The starting design was a nanobody resting against the helices and loops of a UDP-glucose/GDP-mannose dehydrogenase C-terminal domain-containing protein from Guillardia theta.

Target: MPSYVVQHVQMALNDDKKPLNGSKILLLGIAYKANIGDTRESPAFVIWKLLEESKASVSYYDPLVPKIKGHLSSQFQFLKGRTGIPDDELPGELATSDCVVVITPHSFFKQQDAVGGRQCIIQPALQTYNGPVVDTRNWVPASWGLKVYKA

Starting nanobody: QVQLVESGGGLVQAGGSLRLSCAASGALSSLNIVTWFRQAPGKEREFVAAVNIKTGATTYLPSVKGRFTISRDNAKNTVYLQMSSLKPEDTAVYYCGGNTGYGSRREDGIDYWGQGTQVTVSS

Here is the predicted structure of the unmutated complex.
Amino acid sequence: MPSYVVQHVQMALNDDKKPLNGSKILLLGIAYKANIGDTRESPAFVIWKLLEESKASVSYYDPLVPKIKGHLSSQFQFLKGRTGIPDDELPGELATSDCVVVITPHSFFKQQDAVGGRQCIIQPALQTYNGPVVDTRNWVPASWGLKVYKA
Amino acid sequence: QVQLVESGGGLVQAGGSLRLSCAASGALSSLNIVTWFRQAPGKEREFVAAVNIKTGATTYLPSVKGRFTISRDNAKNTVYLQMSSLKPEDTAVYYCGGNTGYGSRREDGIDYWGQGTQVTVSS
């Protein structure tokens, strides 16, 4: 599944005539499961590793995982200590991203599903995002008018 | 091809207001997203605000939300950034950038850049 996702990132960038090398990729949600902060066995780490092996520049947005920490297998040690894009930097990160990948969207990523006082930042910011979205969860509704690659 | 030209910068006292203009040489309707960035000396360029030309949707850097308003005037082929309650930390060169469709072939992700206009806010 991770290599299939990376194939779709390559397809999306190829439509813009861009290589993975040097492209800026933003991952949305890196937890193992929605609405928790646990990254054990998350497919996001394999996806990230494959993208960086192709020399992409990878960042992520996941407020439930502000920093990647804890025990990591040897192949993922390069991720230890990496921090997520904070809410106040997300609109700027999106404005310069070449591709967005939806991996583990938390419920508060949509305004209609946000509960308990956490502000939904990503859905409004996507309204002015001009790049492709690789969607692994069928999360992006067609009504948003985004260019979606379903993986 | 689109050219973007910023204007309206200047020196203003803290608490004051300025309106920046980003004039497009072609039809503004040929653009999808227009974005204002700013860059202070010694700092990286940062996002300020964006408008979707097709829908009118807007997004703001949180620190300027409520003080700055981005708007479009398709008849004048111009995007505006109305800045109020200006603070010394708003001092920067302000740039507008424009995109014409999904994605961009350019490294920075913005198809067309203006040359910038200086805003200086004194205390």
């Amino acid at each position: 599944m991770p290599s299939y996702v990376v194939q779709h990132v390559q397809m999306a960038l190829n439509d813009d005539k861009k290589p993975l090398n040097g492209s800026k990729i933003l991952l949305l949600g890196i937890a193992y499961k929605a609405n928790i902060g646990d990254t054990r066995e998350s497919p996001a780490f394999v996806i990230w590793k494959l993208l960086e092996e192709s020399k992409a520049s990878v960042s992520y947005y996941d407020p439930l995982v502000p920093k990647i920490k804890g025990h990591l297998s040897s192949q993922f040690q390069f991720l230890k200590g990496r921090t997520g894009i904070p809410d106040d930097e997300l609109p700027g990160e999106l404005a310069t991203s070449d591709c967005v990948v939806v991996i583990t969207p938390h419920s508060f990523f949509k305004q209609q599903d946000a509960v308990g006082g956490r502000q939904c930042i990503i859905q409004p910011a996507l309204q002015t995002y001009n790049g492709p979205v690789v969607d692994t969860r069928n999360w992006v509704p067609a009504s948003w008018g985004l260019k979606v690659y379903k993986a | 091809q689109v050219q973007l030209v910023e204007s309206g910068g200047g020196l203003v006292q803290a608490g004051g207001s300025l309106r920046l203009s980003c004039a497009a040489s072609g039809a503004l309707s040929s653009l999808n997203i227009v974005t204002w960035f700013r860059q202070a000396p010694g700092k990286e360029r940062e996002f300020v605000a964006a408008v979707n030309i097709k829908t009118g949707a807007t997004t703001y850097l949180p620190s300027v939300k409520g003080r700055f308003t981005i708007s479009r005037d398709n008849a004048k082929n111009t995007v505006y950034l109305q800045m109020s309650s200006l603070k010394p930390e708003d001092t920067a060169v302000y740039y507008c950038g424009g995109n014409t469709g999904y994605g961009s072939r350019r490294e920075d992700g913005i198809d067309y850049w203006g040359q910038g206009t200086q805003v200086t806010v004194s205390s």

All structures and binding changes were computed, and none was measured at the bench. Numbering is sequential along each chain, not by an antibody scheme.

The binder's CDR1 and CDR3 converged on target Asn130, while CDR2 lay against target Gln127 and Thr128. Framework Phe37 and Phe47 covered a helical patch from target Pro91 to Thr96, and CDR3 also reached target Lys17, Lys18 and Lys147. This design was the first baseline, the best so far against which each trial's substitutions in the binder were judged.

Trial 1 made Arg105→Tyr in CDR3, where the arginine leaned on the like-charged target Lys17. With this substitution, the binder was predicted to hold the target much more loosely. No reliable pose emerged, so contacts could not explain why.

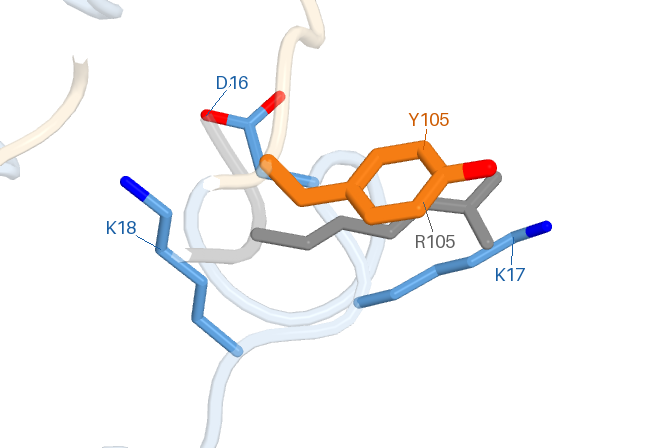
Arg105→Tyr, with the old side chain gray, the new one orange, and target Asp16, Lys17 and Lys18 blue. Each close-up shows one of several predicted models, with close polar atoms joined by dashes; the discussion ignores those that don't recur across predictions.

Trial 2, Asn99→Lys, replaced a CDR3 residue that rested against target Asn130. The variant was computed to be affinity-lowering. The lysine hydrogen-bonded to the backbone of target Ala95 instead, while binder Thr59 left target Pro91 and binder Arg106 lost its bond to target Lys18. The longer side chain may have unsettled its neighbours.

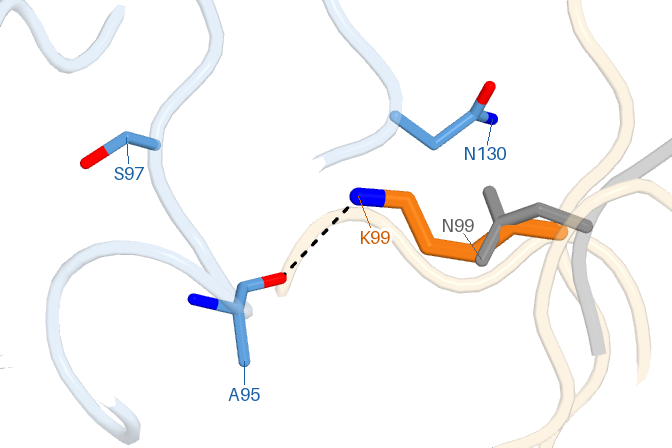
Asn99→Lys with target Ala95, Ser97 and Asn130.

Trial 3 tested Arg106→Trp at a CDR3 position whose backbone hydrogen-bonded to target Lys18. It was a predicted loss for binding. Tryptophan found no lasting contact, suggesting that a bulky ring suited this polar edge poorly.

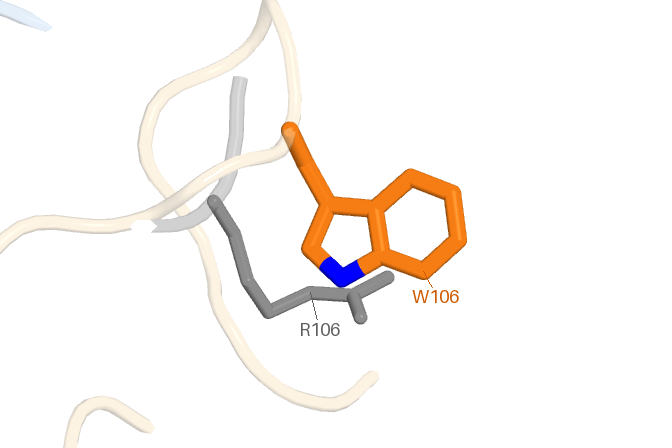
Arg106→Trp, with no target residue near enough to draw.

Trial 4 made Asn32→Trp in CDR1, where the asparagine hydrogen-bonded to target Asn130. The modelled binder gripped far more weakly. Tryptophan only grazed Asn130, probably because its ring could not reproduce the small amide's bonding geometry.

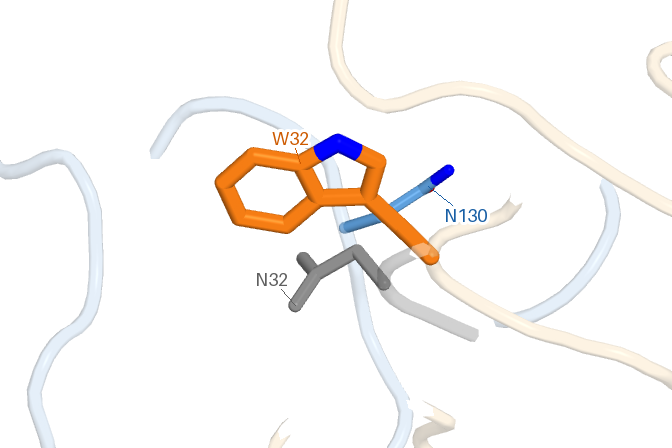
Asn32→Trp with target Asn130.

Trial 5, Ala57→Gln/Asn99→Leu, changed a CDR2 residue touching target Gln127 and the CDR3 asparagine against target Asn130. The pair was predicted to be strongly affinity-lowering. The complex could not be placed with confidence, and neither substitution could be blamed alone.

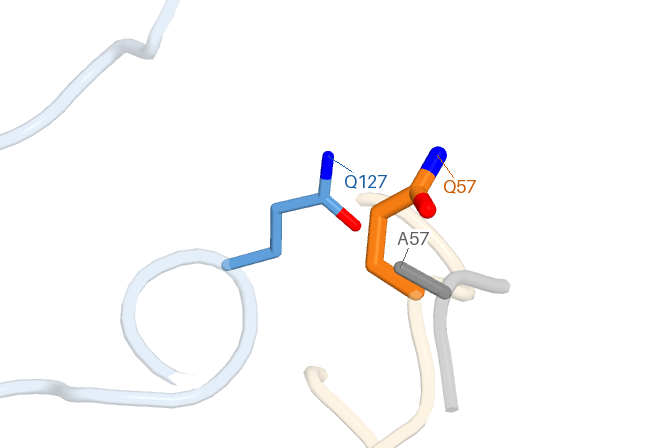
Ala57→Gln with target Gln127.

Trial 6 combined Ile33→Val/Arg105→Gln. The CDR1 isoleucine had touched target Thr128 and Asn130, and the arginine had sat by target Lys17. This was a predicted gain for binding and became the baseline. Val33 kept the Asn130 contact, while Gln105 hydrogen-bonded to the backbone of target Thr128 and Asn130. Binder Gly103 and Ser104 gained bonds to target Asn130 and Asp98 respectively, although binder Asn99 and Arg106 lost contacts. Trading charge repulsion for an amide able to pair with exposed backbone plausibly helped, but neither substitution was tested alone.

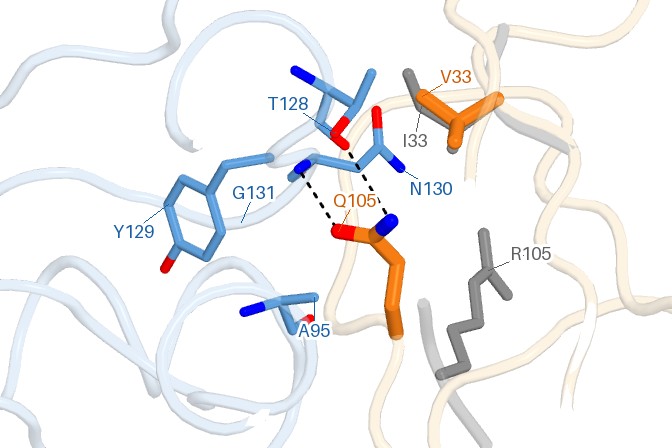
Ile33→Val/Arg105→Gln, with the old binder laid onto the new pose, beside target Ala95, Thr128, Tyr129 and Asn130.

Trial 7 made Gly103→Val in CDR3, where the glycine bonded backbone to backbone with target Asn130. Once valine was in place, predicted binding was much looser. No trustworthy pose remained. Glycine permits close approaches and backbone angles that a branched residue resists, and the loop probably needed that freedom.

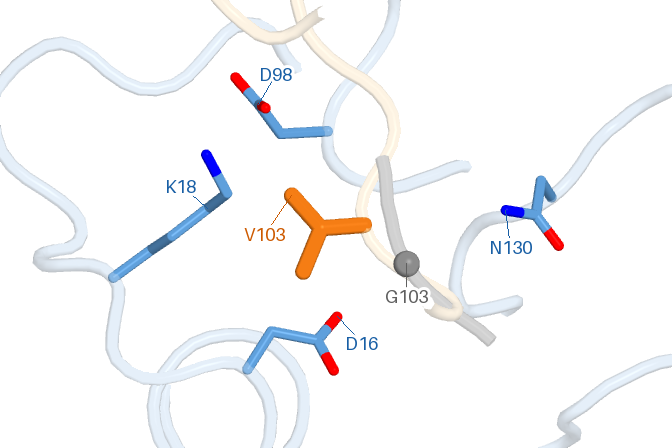
Gly103→Val with target Asp16, Lys18, Asp98 and Asn130.

Trial 8, Val51→Leu, enlarged a CDR2 residue that only brushed target Thr128. The variant was computed to be affinity-enhancing and was carried forward. Leucine made the same marginal contact, so the interface offered no explanation.

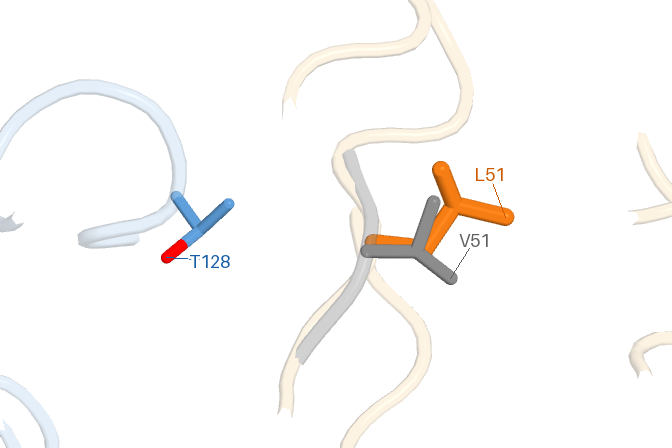
Val51→Leu with target Thr128.

Trial 9 introduced Gly109→Asn at a CDR3 position with no stable target partner. It was a modelled gain for binding and joined the baseline. Asn109 hydrogen-bonded to target Lys18 and Asp98, a pair that likely suited an amide able both to accept and to donate. Binder Ser104 moved from Asp98 to target Tyr129 and the Ser97 backbone, and binder Gln105 added a backbone bond with target Ala95.

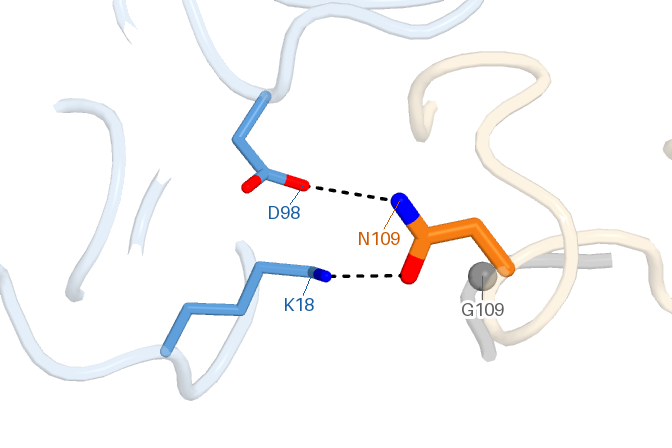
Gly109→Asn with target Lys18 and Asp98.

Trial 10 made Ser104→Gly/Gln105→Tyr. The serine had engaged target Ser97 and Tyr129, and the glutamine the backbone of target Ala95, Thr128 and Asn130. The resulting binder was expected to bind far more loosely. It had no dependable pose. Losing those polar side chains may have unfastened CDR3, though their separate roles were unresolved.

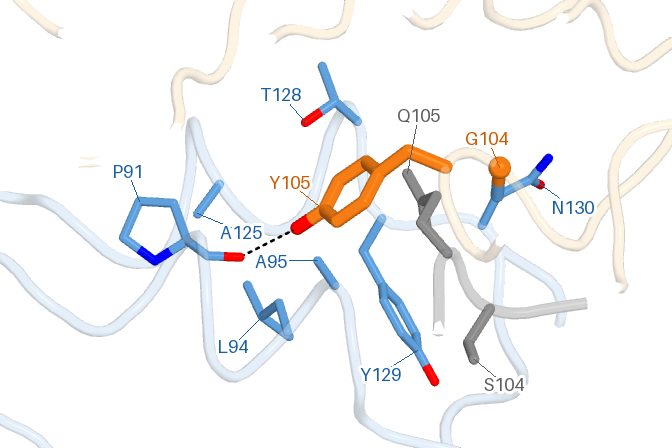
Ser104→Gly/Gln105→Tyr with target residues including Ala95, Thr128, Tyr129 and Asn130.

Trial 11, Thr59→Leu, altered a CDR2 residue nestled against target Pro124, Ala125 and Thr128. The prediction marked it as strongly affinity-lowering. Leucine kept those partners and reached target Pro91, but binder Ala50 and Asn52 came off Thr128, and binder Arg106 left target Lys24. The larger side chain may have propped the surfaces apart even as it gained a contact of its own.

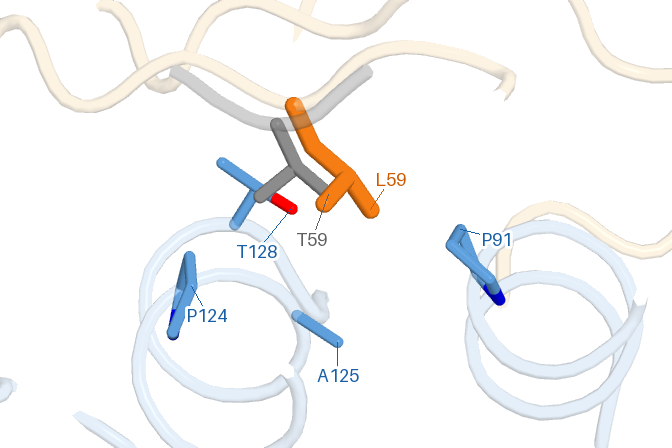
Thr59→Leu with target Pro91, Pro124, Ala125 and Thr128.

Trial 12 tested Arg106→Leu. In this baseline, the arginine formed a salt bridge with target Asp98, bonded to the target's Gly22 backbone and lay against its Lys24 and Thr96, near the like charge of Lys18. The substitution was a large predicted loss for binding. Leucine held no steady contact, the pose shifted, and binder Gly101 lost its bond to target Asn130. The missing salt bridge was a likely cause.

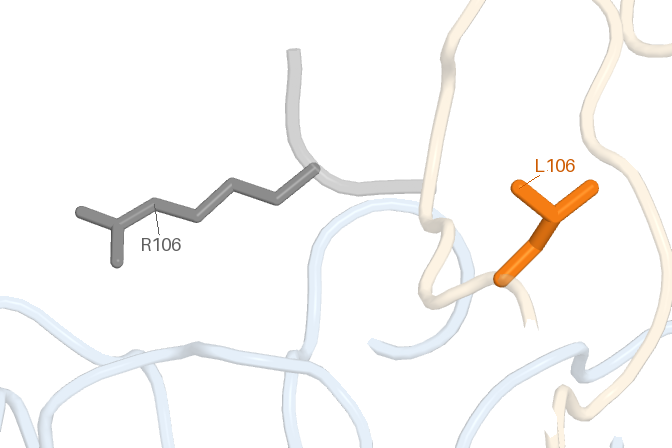
Arg106→Leu, with the old binder laid onto the new pose and no target residue near enough to draw.

Trial 13, Arg106→Lys, replaced the same arginine with its contacts around target Asp98 and Gly22. The binder was predicted to bind about as before, and the baseline kept arginine. Lysine preserved the salt bridge and the contact with target Thr96, though the Gly22 bond and binder Asn109's bond to Asp98 disappeared. Set beside leucine, this suggested that positive charge mattered more than arginine's exact shape.

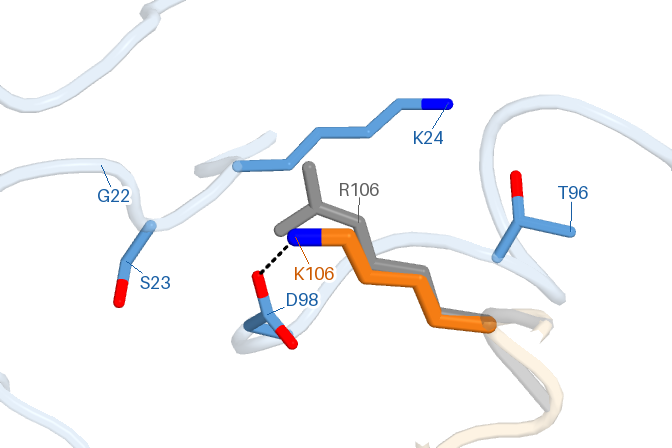
Arg106→Lys with target Gly22, Ser23, Lys24, Thr96 and Asp98.

Trial 14 paired Thr59→Leu/Gln105→Thr, changing residues that had touched target Pro124, Ala125 and Thr128, and target Ala95, Thr128 and Asn130, respectively. The variant was computed to lower affinity sharply. No convincing pose was found. Because Leu59 had been very costly alone, the result said little about Thr105.

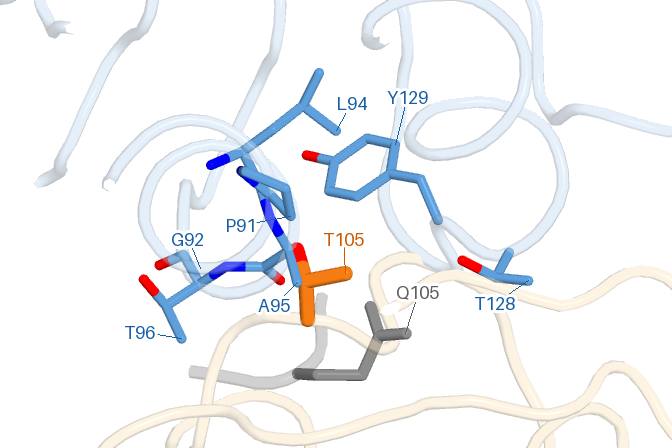
Gln105→Thr, with the variant laid onto the earlier design's pose, among target residues including Ala95, Thr96, Thr128 and Tyr129.

Trial 15 made Thr58→Asn/Tyr102→Glu. The CDR2 threonine had skimmed target Pro124 and Thr128, and the CDR3 tyrosine had rested on target Lys147. The pair was a large modelled loss for binding. Asn58 remained peripheral, and Glu102 found no stable partner despite carrying the opposite charge to Lys147. The pose moved, separating binder Asn32 from target Asn130 and binder Phe47 from target Pro91 and Gly92. Lost aromatic packing was a plausible cause, but it was not isolated.

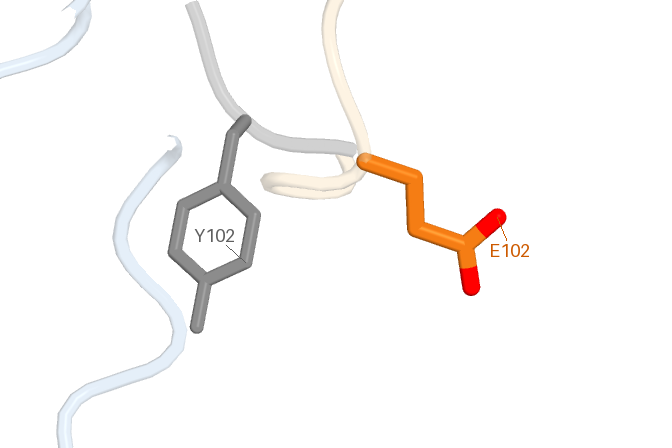
Tyr102→Glu, with the old binder laid onto the new pose and no target residue near enough to draw.

The best design carried Ile33→Val/Val51→Leu/Arg105→Gln/Gly109→Asn. It had a confidently modelled interface and was predicted to bind far better than the start.

Final nanobody: QVQLVESGGGLVQAGGSLRLSCAASGALSSLNVVTWFRQAPGKEREFVAALNIKTGATTYLPSVKGRFTISRDNAKNTVYLQMSSLKPEDTAVYYCGGNTGYGSQREDNIDYWGQGTQVTVSS

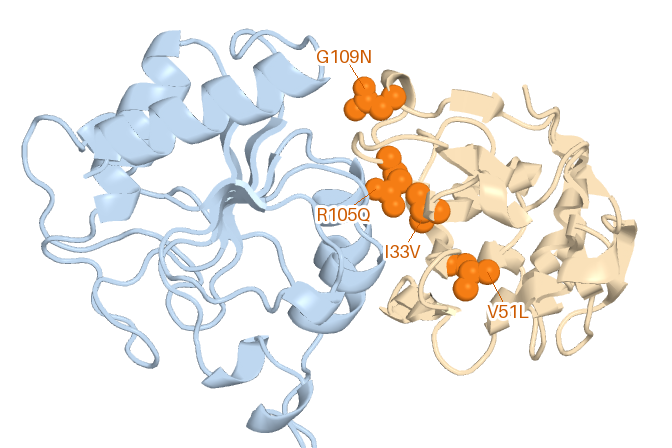
The final complex, with the target pale blue, the binder pale orange and the side chains that differ from the start as orange spheres.

Overall, the predictions favored a binder that surrounded target Asn130 and the nearby backbone with hydrogen bonds, using a small amide at binder position 32, glycine at 103 and glutamine at 105, the last introduced together with Val33. Around target Asp98 and Lys18, they favored a positive side chain at binder position 106 and asparagine at 109. Against target Thr128 they preferred compact threonine to leucine at binder position 59, while leucine at 51 helped for reasons unseen. Binder Phe47 on the helical patch and Tyr102 on target Lys147 supplied aromatic packing in the best design. The predictions argued against large aromatics at 32, 105 and 106, added bulk at 59 or 103, lysine at 99, and removing the charge at 106.